User: The target is a DUF4905 domain-containing protein from Chryseobacterium.

Target sequence: MTQAEILNMIDDELLMEDITTELNEQKIIWRDHLGIENSINIHQTAVNNDGTIAWWQYNELGKEQVRIKLKEKTVITWKPPITSLEQTLFRDGLLYFYENYLIIKYKDKHYQRLFIFNIKTFETEEIIINALTIQVKIAGNELFVAGLYSDEEFIKITMHPNRLERENIDEEYLNKRNIKFD

Starting binder: MSESDLNPEEKKVLEELEKLMEEYVEASGKDVTLKPFIEIRENYVIVGVELERKREDGKSYPIIIERILKR

Predicted structure:
Amino acid sequence: MTQAEILNMIDDELLMEDITTELNEQKIIWRDHLGIENSINIHQTAVNNDGTIAWWQYNELGKEQVRIKLKEKTVITWKPPITSLEQTLFRDGLLYFYENYLIIKYKDKHYQRLFIFNIKTFETEEIIINALTIQVKIAGNELFVAGLYSDEEFIKITMHPNRLERENIDEEYLNKRNIKFD
Amino acid sequence: MSESDLNPEEKKVLEELEKLMEEYVEASGKDVTLKPFIEIRENYVIVGVELERKREDGKSYPIIIERILKR
Repeated sequence: MTQAEILNMIDDELLMEDITTELNEQKIIWRDHLGIENSINIHQTAVNNDGTIAWWQYNELGKEQVRIKLKEKTVITWKPPITSLEQTLFRDGLLYFYENYLIIKYKDKHYQRLFIFNIKTFETEEIIINALTIQVKIAGNELFVAGLYSDEEFIKITMHPNRLERENIDEEYLNKRNIKFD
Repeated sequence: MSESDLNPEEKKVLEELEKLMEEYVEASGKDVTLKPFIEIRENYVIVGVELERKREDGKSYPIIIERILKR
């Protein structure tokens, strides 16, 4: 999705001021209604089929949060449940939509974690496994999670229209399904 | 801040958000706390509801739903 398309979707005079585009970093920089400088790049946004957009930003305290713009100027804010006083957006802090499910990969200290949030029902699932780095694969309505340096926990989340179904699986199951983490 | 400081459109929006959140709580059957809030600034008003779900470890990680309205 282009920067112009992203700007058009977020374009709300109360949410964005002083818009600037940094060509060499592909960032959109603006000042929000609180006077906080924000930036978006292409790999830190997510859009679903009905045009809902989510993005990472810094809040007024300089902490990272996810904002989700719904229709009619409704905004949802999600704050990462982190334990560290220091927080930086790591380069792969990505967002994904599957229908109404927003899938958030974030980092608490050195540990990568996953949070799943239904923007209509507010159903949530938090995935914490005993690993520093997690691998994630989405295939249809199924989400597969594994630790890069741990072979003990393999998780499948099935994203039904109105609920999440979590189950523990093993490597044999992944191999039979030909699921490969990128 | 109180509801008496809102204009009719702002009051309607707050009521819509509260009703939406009440419907979520009723349908989900989950232990969720709703905390409405109002923030009035020179050029805009924020009306919203904070949802708090408690975790087994005692931590709460709020989800905030808000509307920003020009004044």

All structures and binding effects here are predicted, not measured.

The first design changes binder isoleucine 68 to threonine. The isoleucine rests against target Leu14 and Leu15. What happens?

Model: Computed binding holds steady, so the starting binder remains the parent, the design that receives further edits. Thr68 keeps only target Leu15, which binder Tyr44 now also touches, perhaps compensating.

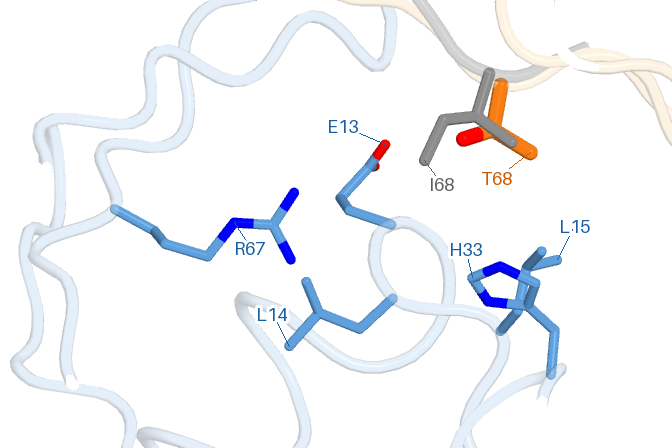
Isoleucine 68 to threonine, with the old side chain gray, the new one orange and target residues, including Leu14 and Leu15, blue. Only one of the repeated predictions is pictured each time, with dashes for its possible hydrogen bonds; the description keeps to bonds found in a majority of the models.

User: What about isoleucine 65 to tyrosine with lysine 70 to tyrosine? Ile65 touches target Ile76 and Phe122, and Lys70 forms a salt bridge with target Glu13.

Model: The pair is predicted to diminish binding and is dropped. The binder cannot be placed reliably; crowding at position 65 or the missing charge pair could be responsible.

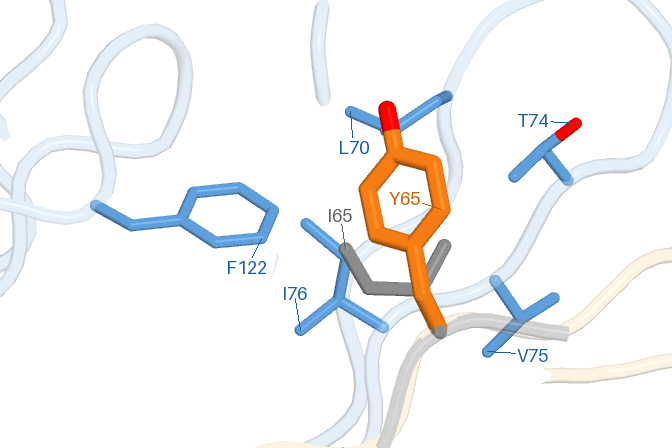
Isoleucine 65 to tyrosine, near target Ile76 and Phe122.

User: And tyrosine 61 to isoleucine, in a loop that touches target Pro81?

Model: Computed binding is about the same, and the parent stays. Ile61 meets target Pro81 and Phe115, so an aliphatic group can apparently replace the ring.

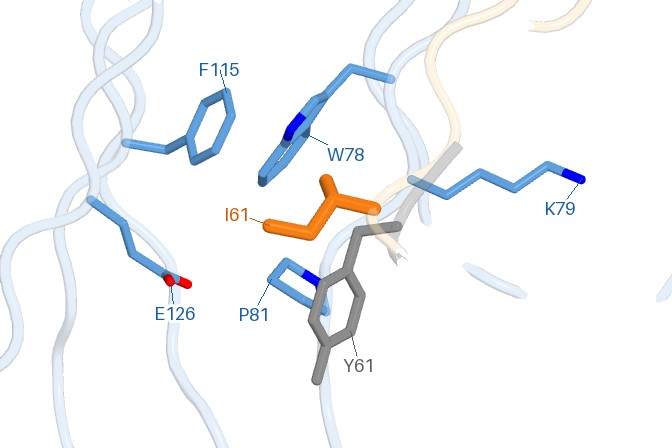
Tyrosine 61 to isoleucine, near target Pro81 and Phe115.

User: Take tyrosine 61 to aspartate with isoleucine 68 to aspartate. These residues contact target Pro81 and target Leu14 and Leu15, respectively.

Model: Computed binding goes down, so neither is kept. Asp61 only grazes Pro81, while Asp68 meets target Leu15 and Lys73 but lies near target Asp12. Binder Arg55 also loses its salt bridge. Poorer packing and charge repulsion may both contribute.

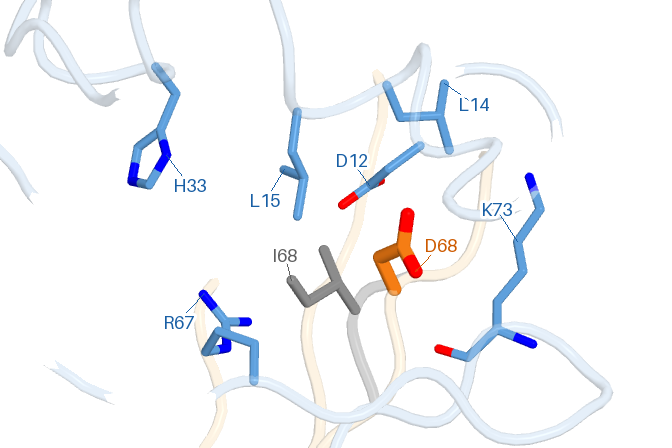
Isoleucine 68 to aspartate, near target Asp12, Leu15 and Lys73.

User: How about isoleucine 64 to leucine with isoleucine 68 to valine? In the third strand, Ile64 pairs its backbone with target Thr77, and Ile68 touches the two target leucines.

Model: Little change in binding is predicted, and the parent stands. The backbone hydrogen bond and both leucine contacts survive, probably because the replacements are chemically similar.

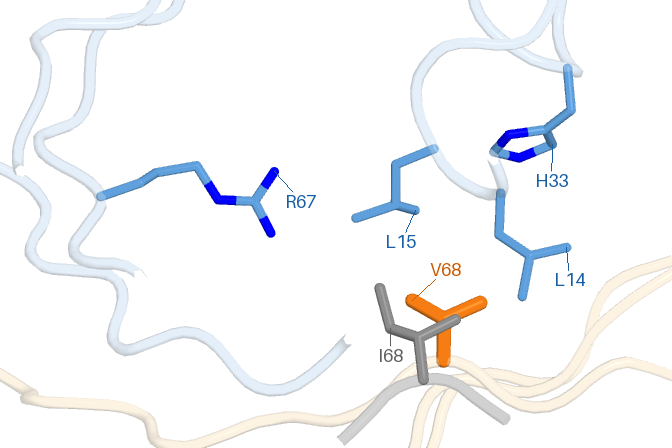
Isoleucine 68 to valine, near target Leu14 and Leu15.

User: What of methionine 21 to tryptophan with tyrosine 24 to lysine? Both helix residues lean on target Phe122.

Model: Computed binding stays level, leaving the parent in place. Both replacements still reach Phe122, which may suffice. Lys24 also touches target Thr121 and hydrogen-bonds to the backbone of target Lys120.

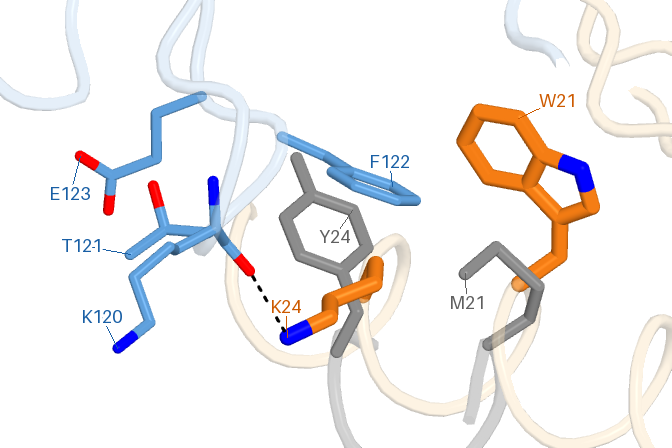
Methionine 21 to tryptophan and tyrosine 24 to lysine, near target Lys120 and Phe122.

User: Next is arginine 55 to aspartate with isoleucine 68 to threonine. Loop residue Arg55 forms a salt bridge with target Glu126, and Ile68 touches the target leucines.

Model: Computed binding goes up, and this becomes the parent. Asp55 has no stable partner, Thr68 and binder Tyr44 touch target Leu15, and binder Ile64 gains target Lys79. The threonine alone makes little difference, which points to Asp55 or the combination, though the contacts offer no clear reason.

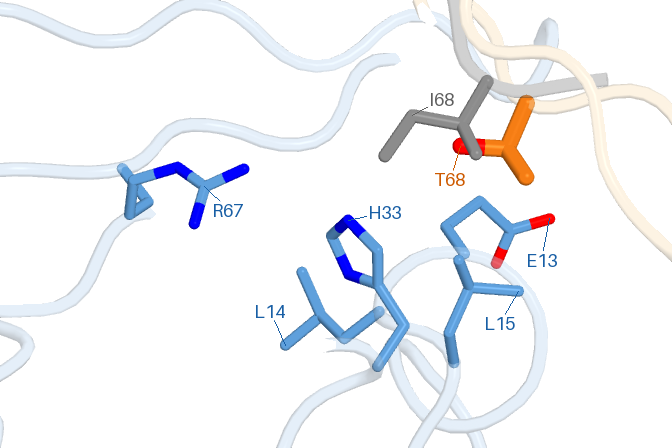
Isoleucine 68 to threonine, near target Leu14 and Leu15.

User: What about glutamate 50 to isoleucine with isoleucine 65 to arginine? Glu50, in the second strand, pairs with the charge of target Lys79, and Ile65 touches target Phe122.

Model: This is predicted to diminish binding greatly and is discarded. No dependable bound arrangement emerges. Removing a salt bridge and pushing a charge into a hydrophobic patch are both plausible causes.

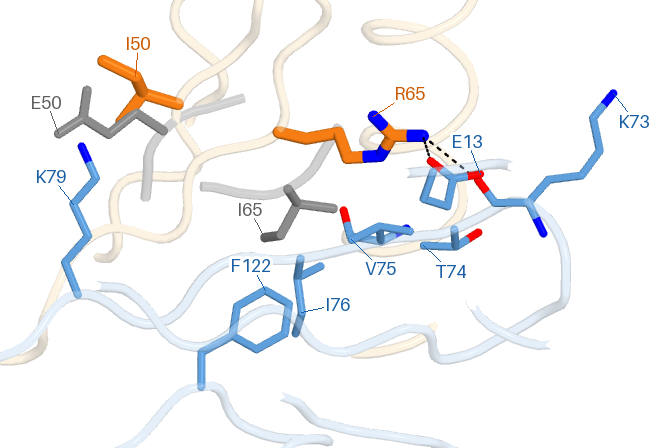
Glutamate 50 to isoleucine and isoleucine 65 to arginine, with target Lys79 and Phe122.

User: And methionine 21 to tyrosine with isoleucine 64 to tyrosine? Met21 touches target Phe122, while Ile64 contacts target Thr77 and Lys79.

Model: Computed binding goes down, so the parent stays. Tyr21 retains Phe122, and Tyr64 keeps both partners and the backbone bond. Nearby contacts shift, with binder Ile63 losing target Trp78, but others form, so the cause is unclear.

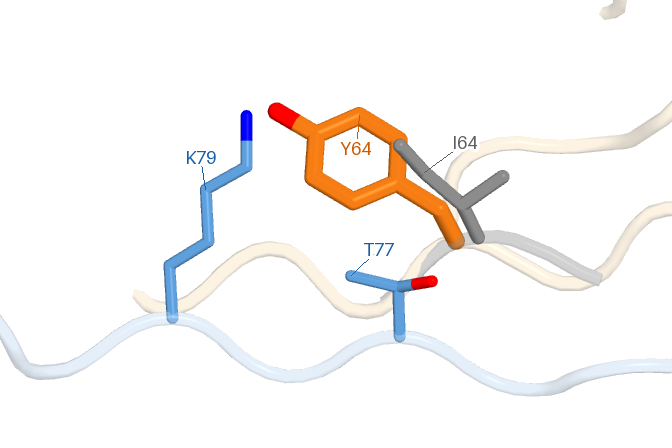
Isoleucine 64 to tyrosine, near target Thr77 and Lys79.

User: Consider tyrosine 61 to histidine with glutamate 66 to leucine. Tyr61 now touches target Pro81, Phe115 and Thr124, and Glu66 pairs its backbone with target Val75.

Model: Computed binding goes down sharply, and both are dropped. Leu66 preserves the backbone bond, but His61 retains only Pro81. Reduced packing may matter, as may the lost charge, since Glu66 forms a salt bridge with target Arg67 in the starting design.

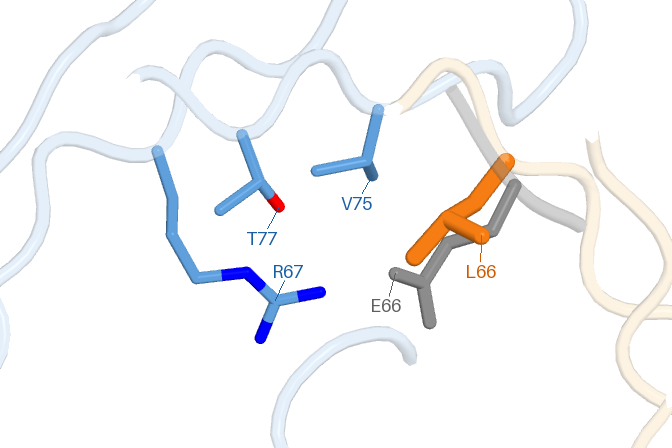
Glutamate 66 to leucine, near target Arg67 and Val75.

User: What does asparagine 7 to threonine do? This loop residue has no lasting target contact.

Model: It leaves predicted binding much the same and is not adopted. Thr7 is also away from the target, which likely explains why.

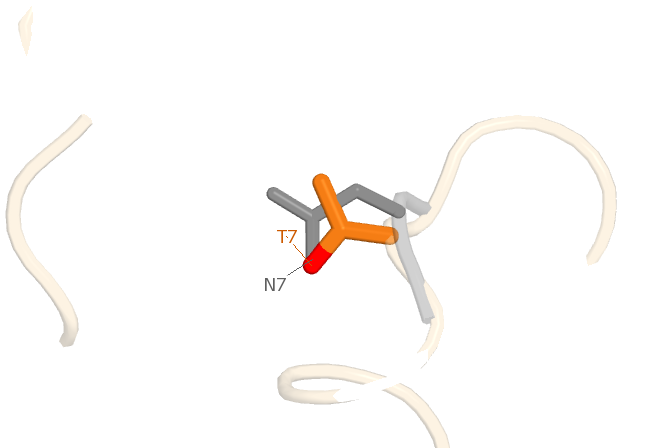
Asparagine 7 to threonine, with no target residue close enough to draw.

User: And glutamate 66 to lysine, at the backbone pairing with target Val75?

Model: This single edit is predicted to diminish binding severely, so Glu66 stays. The binder's placement becomes uncertain. A positive side chain would plausibly repel target Arg67, which glutamate complements.

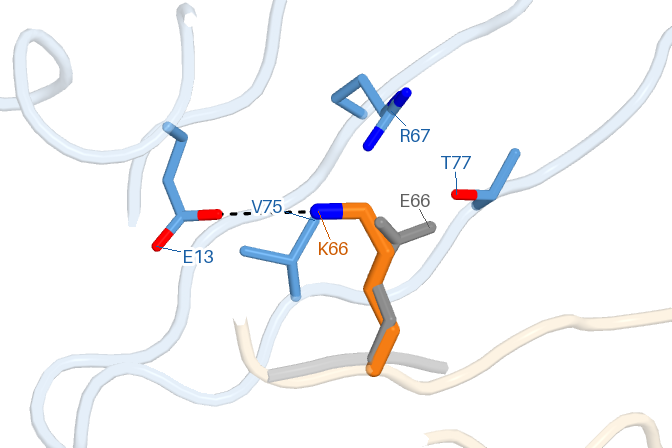
Glutamate 66 to lysine, near target Arg67 and Val75.

User: How about tyrosine 44 to threonine with isoleucine 46 to leucine, in the second strand? Tyr44 touches target Leu15, and Ile46 just brushes target Leu15 and His33.

Model: Computed binding hardly moves, and the parent stands. Neither replacement holds a target contact, and binder Thr68 loses Leu15, suggesting that this patch contributes little.

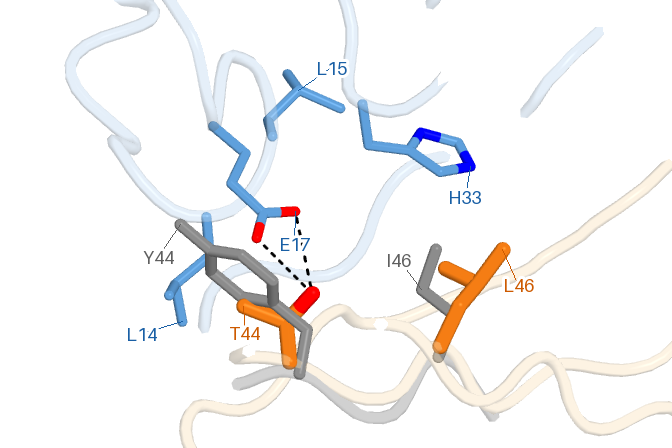
Tyrosine 44 to threonine and isoleucine 46 to leucine, with target Leu15 and His33.

User: What about threonine 68 to valine, where the threonine rests on target Leu15?

Model: Computed binding goes down, so Thr68 remains. Valine is similar in size and also touches Leu15, so the contacts do not explain the difference.

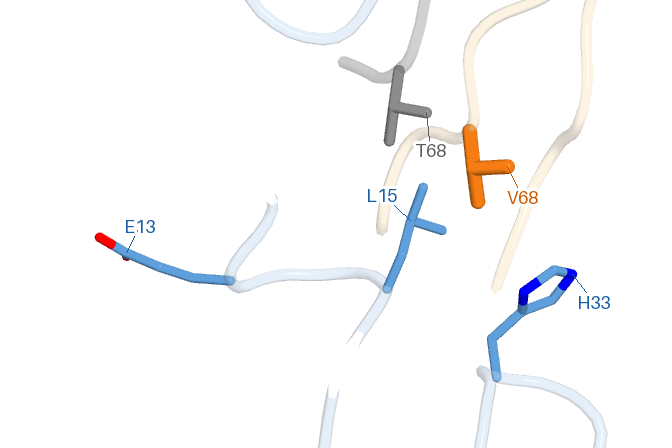
Threonine 68 to valine, near target Glu13 and Leu15.

User: And isoleucine 46 to valine, at that faint contact with target Leu15 and His33?

Model: No real change in binding is predicted, and the parent is kept. The shorter Val46 gives up a contact that was probably marginal anyway.

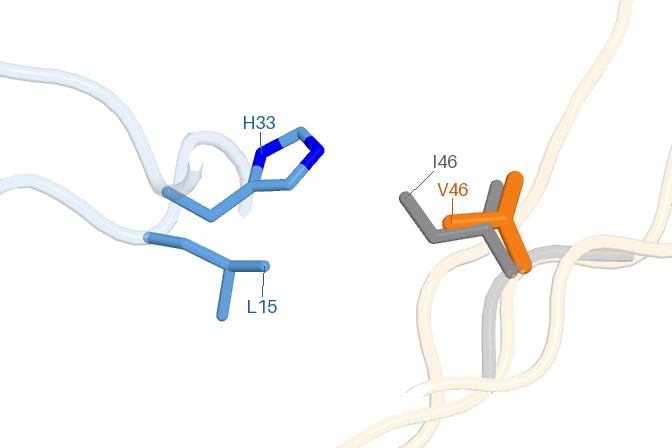
Isoleucine 46 to valine, with target Leu15 and His33.

User: Take tyrosine 24 to valine. Tyr24 now lies against target Lys120, Thr121 and Phe122 and hydrogen-bonds to the Lys120 backbone.

Model: The edit is predicted to boost binding, giving a new parent. Val24 touches only Phe122, which gains binder Leu51 and loses binder Met21. A smaller side chain may let that ring settle better between the binder's helix and sheet.

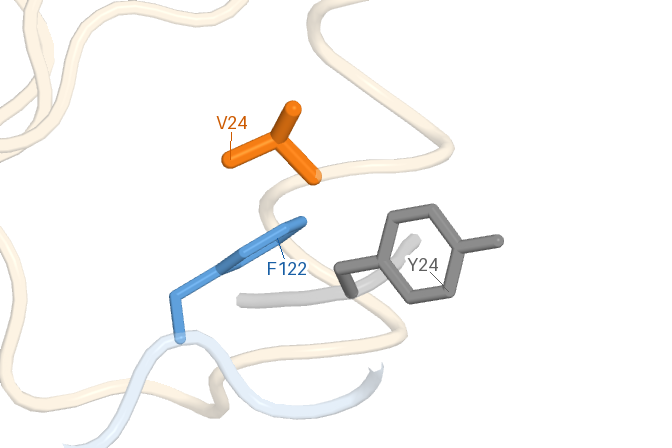
Tyrosine 24 to valine near target Phe122, with the old binder overlaid on the new pose.

User: What of alanine 27 to aspartate with aspartate 55 to arginine? Helix residue Ala27 touches target Phe122, and Asp55 has no stable partner.

Model: Computed binding goes up, and both edits enter the parent. Asp27 still touches Phe122. Arg55 hydrogen-bonds to the backbone of target Thr124 and forms a salt bridge with target Glu125, while binder Ile63 gains target Ile76 and Phe122. These additions may explain the gain, but neither edit can be credited alone.

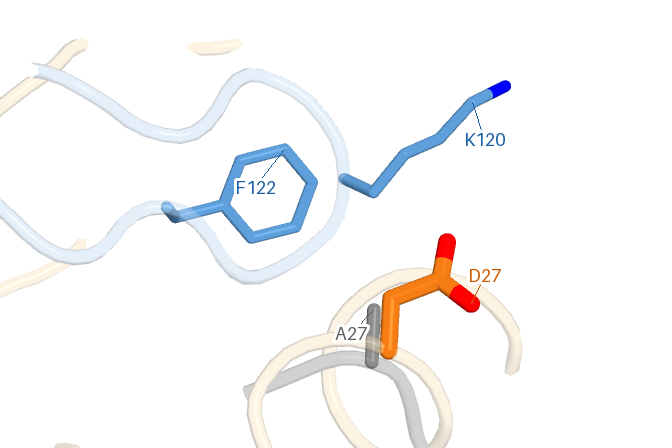
Alanine 27 to aspartate, near target Lys120 and Phe122.

User: And serine 28 to glutamate with isoleucine 63 to glutamate? Both touch target Phe122, and Ile63 also meets target Ile76, Trp78 and Phe117.

Model: Computed binding goes down steeply, so the parent stays. The binder sits differently, with neither glutamate holding a target contact. The hydrophobic patch probably cannot accommodate one or both charges.

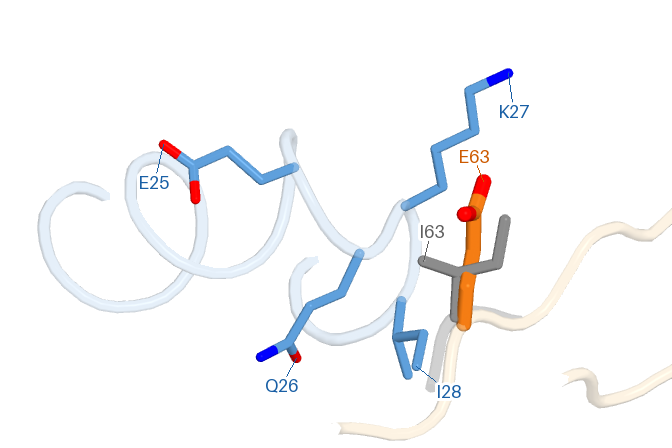
Isoleucine 63 to glutamate, with target Glu25 through Ile28 and the old binder overlaid on the new pose.

User: Which design is best overall?

Model: The one carrying tyrosine 24 to valine, alanine 27 to aspartate and isoleucine 68 to threonine, with Arg55 as at the start. Its predicted binding is far better than the starting binder's.

Final binder: MSESDLNPEEKKVLEELEKLMEEVVEDSGKDVTLKPFIEIRENYVIVGVELERKREDGKSYPIIIERTLKR

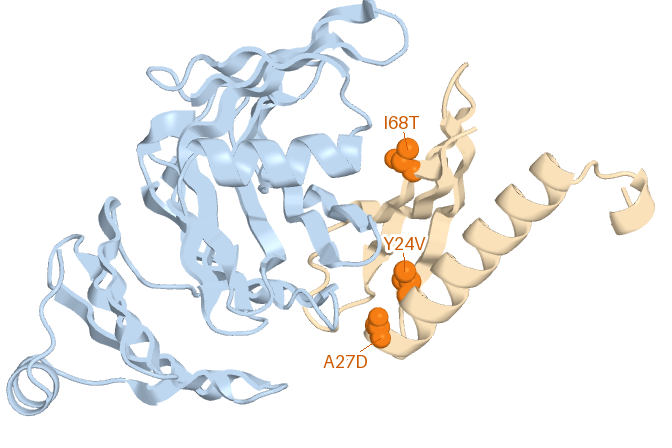
The final complex, with the target pale blue, the binder pale orange and side chains that differ from the start as orange spheres.

User: What does this target want from a binder?

Model: The predictions favor a strand whose backbone pairs with target Thr77 and Val75 through binder positions 64 and 66. Hydrophobic Ile63 and Ile65 on that strand cover the patch formed by target Ile76, Trp78, Phe117 and Phe122. Binder Val24, Asp27, Ser28 and Leu51 surround Phe122, with compact valine preferred over tyrosine at 24.

Around this core, they favor glutamate at binder position 66, tyrosine or isoleucine at 61, and threonine over valine at 68. Arg55 can reach the target's acidic residues, though its value seems to depend on context.

The clearest thing to avoid is lysine at 66. Charges at 63 or 65, tyrosine at 64 or 65, and aspartate or histidine at 61 also look unfavorable, although that evidence comes only from paired edits.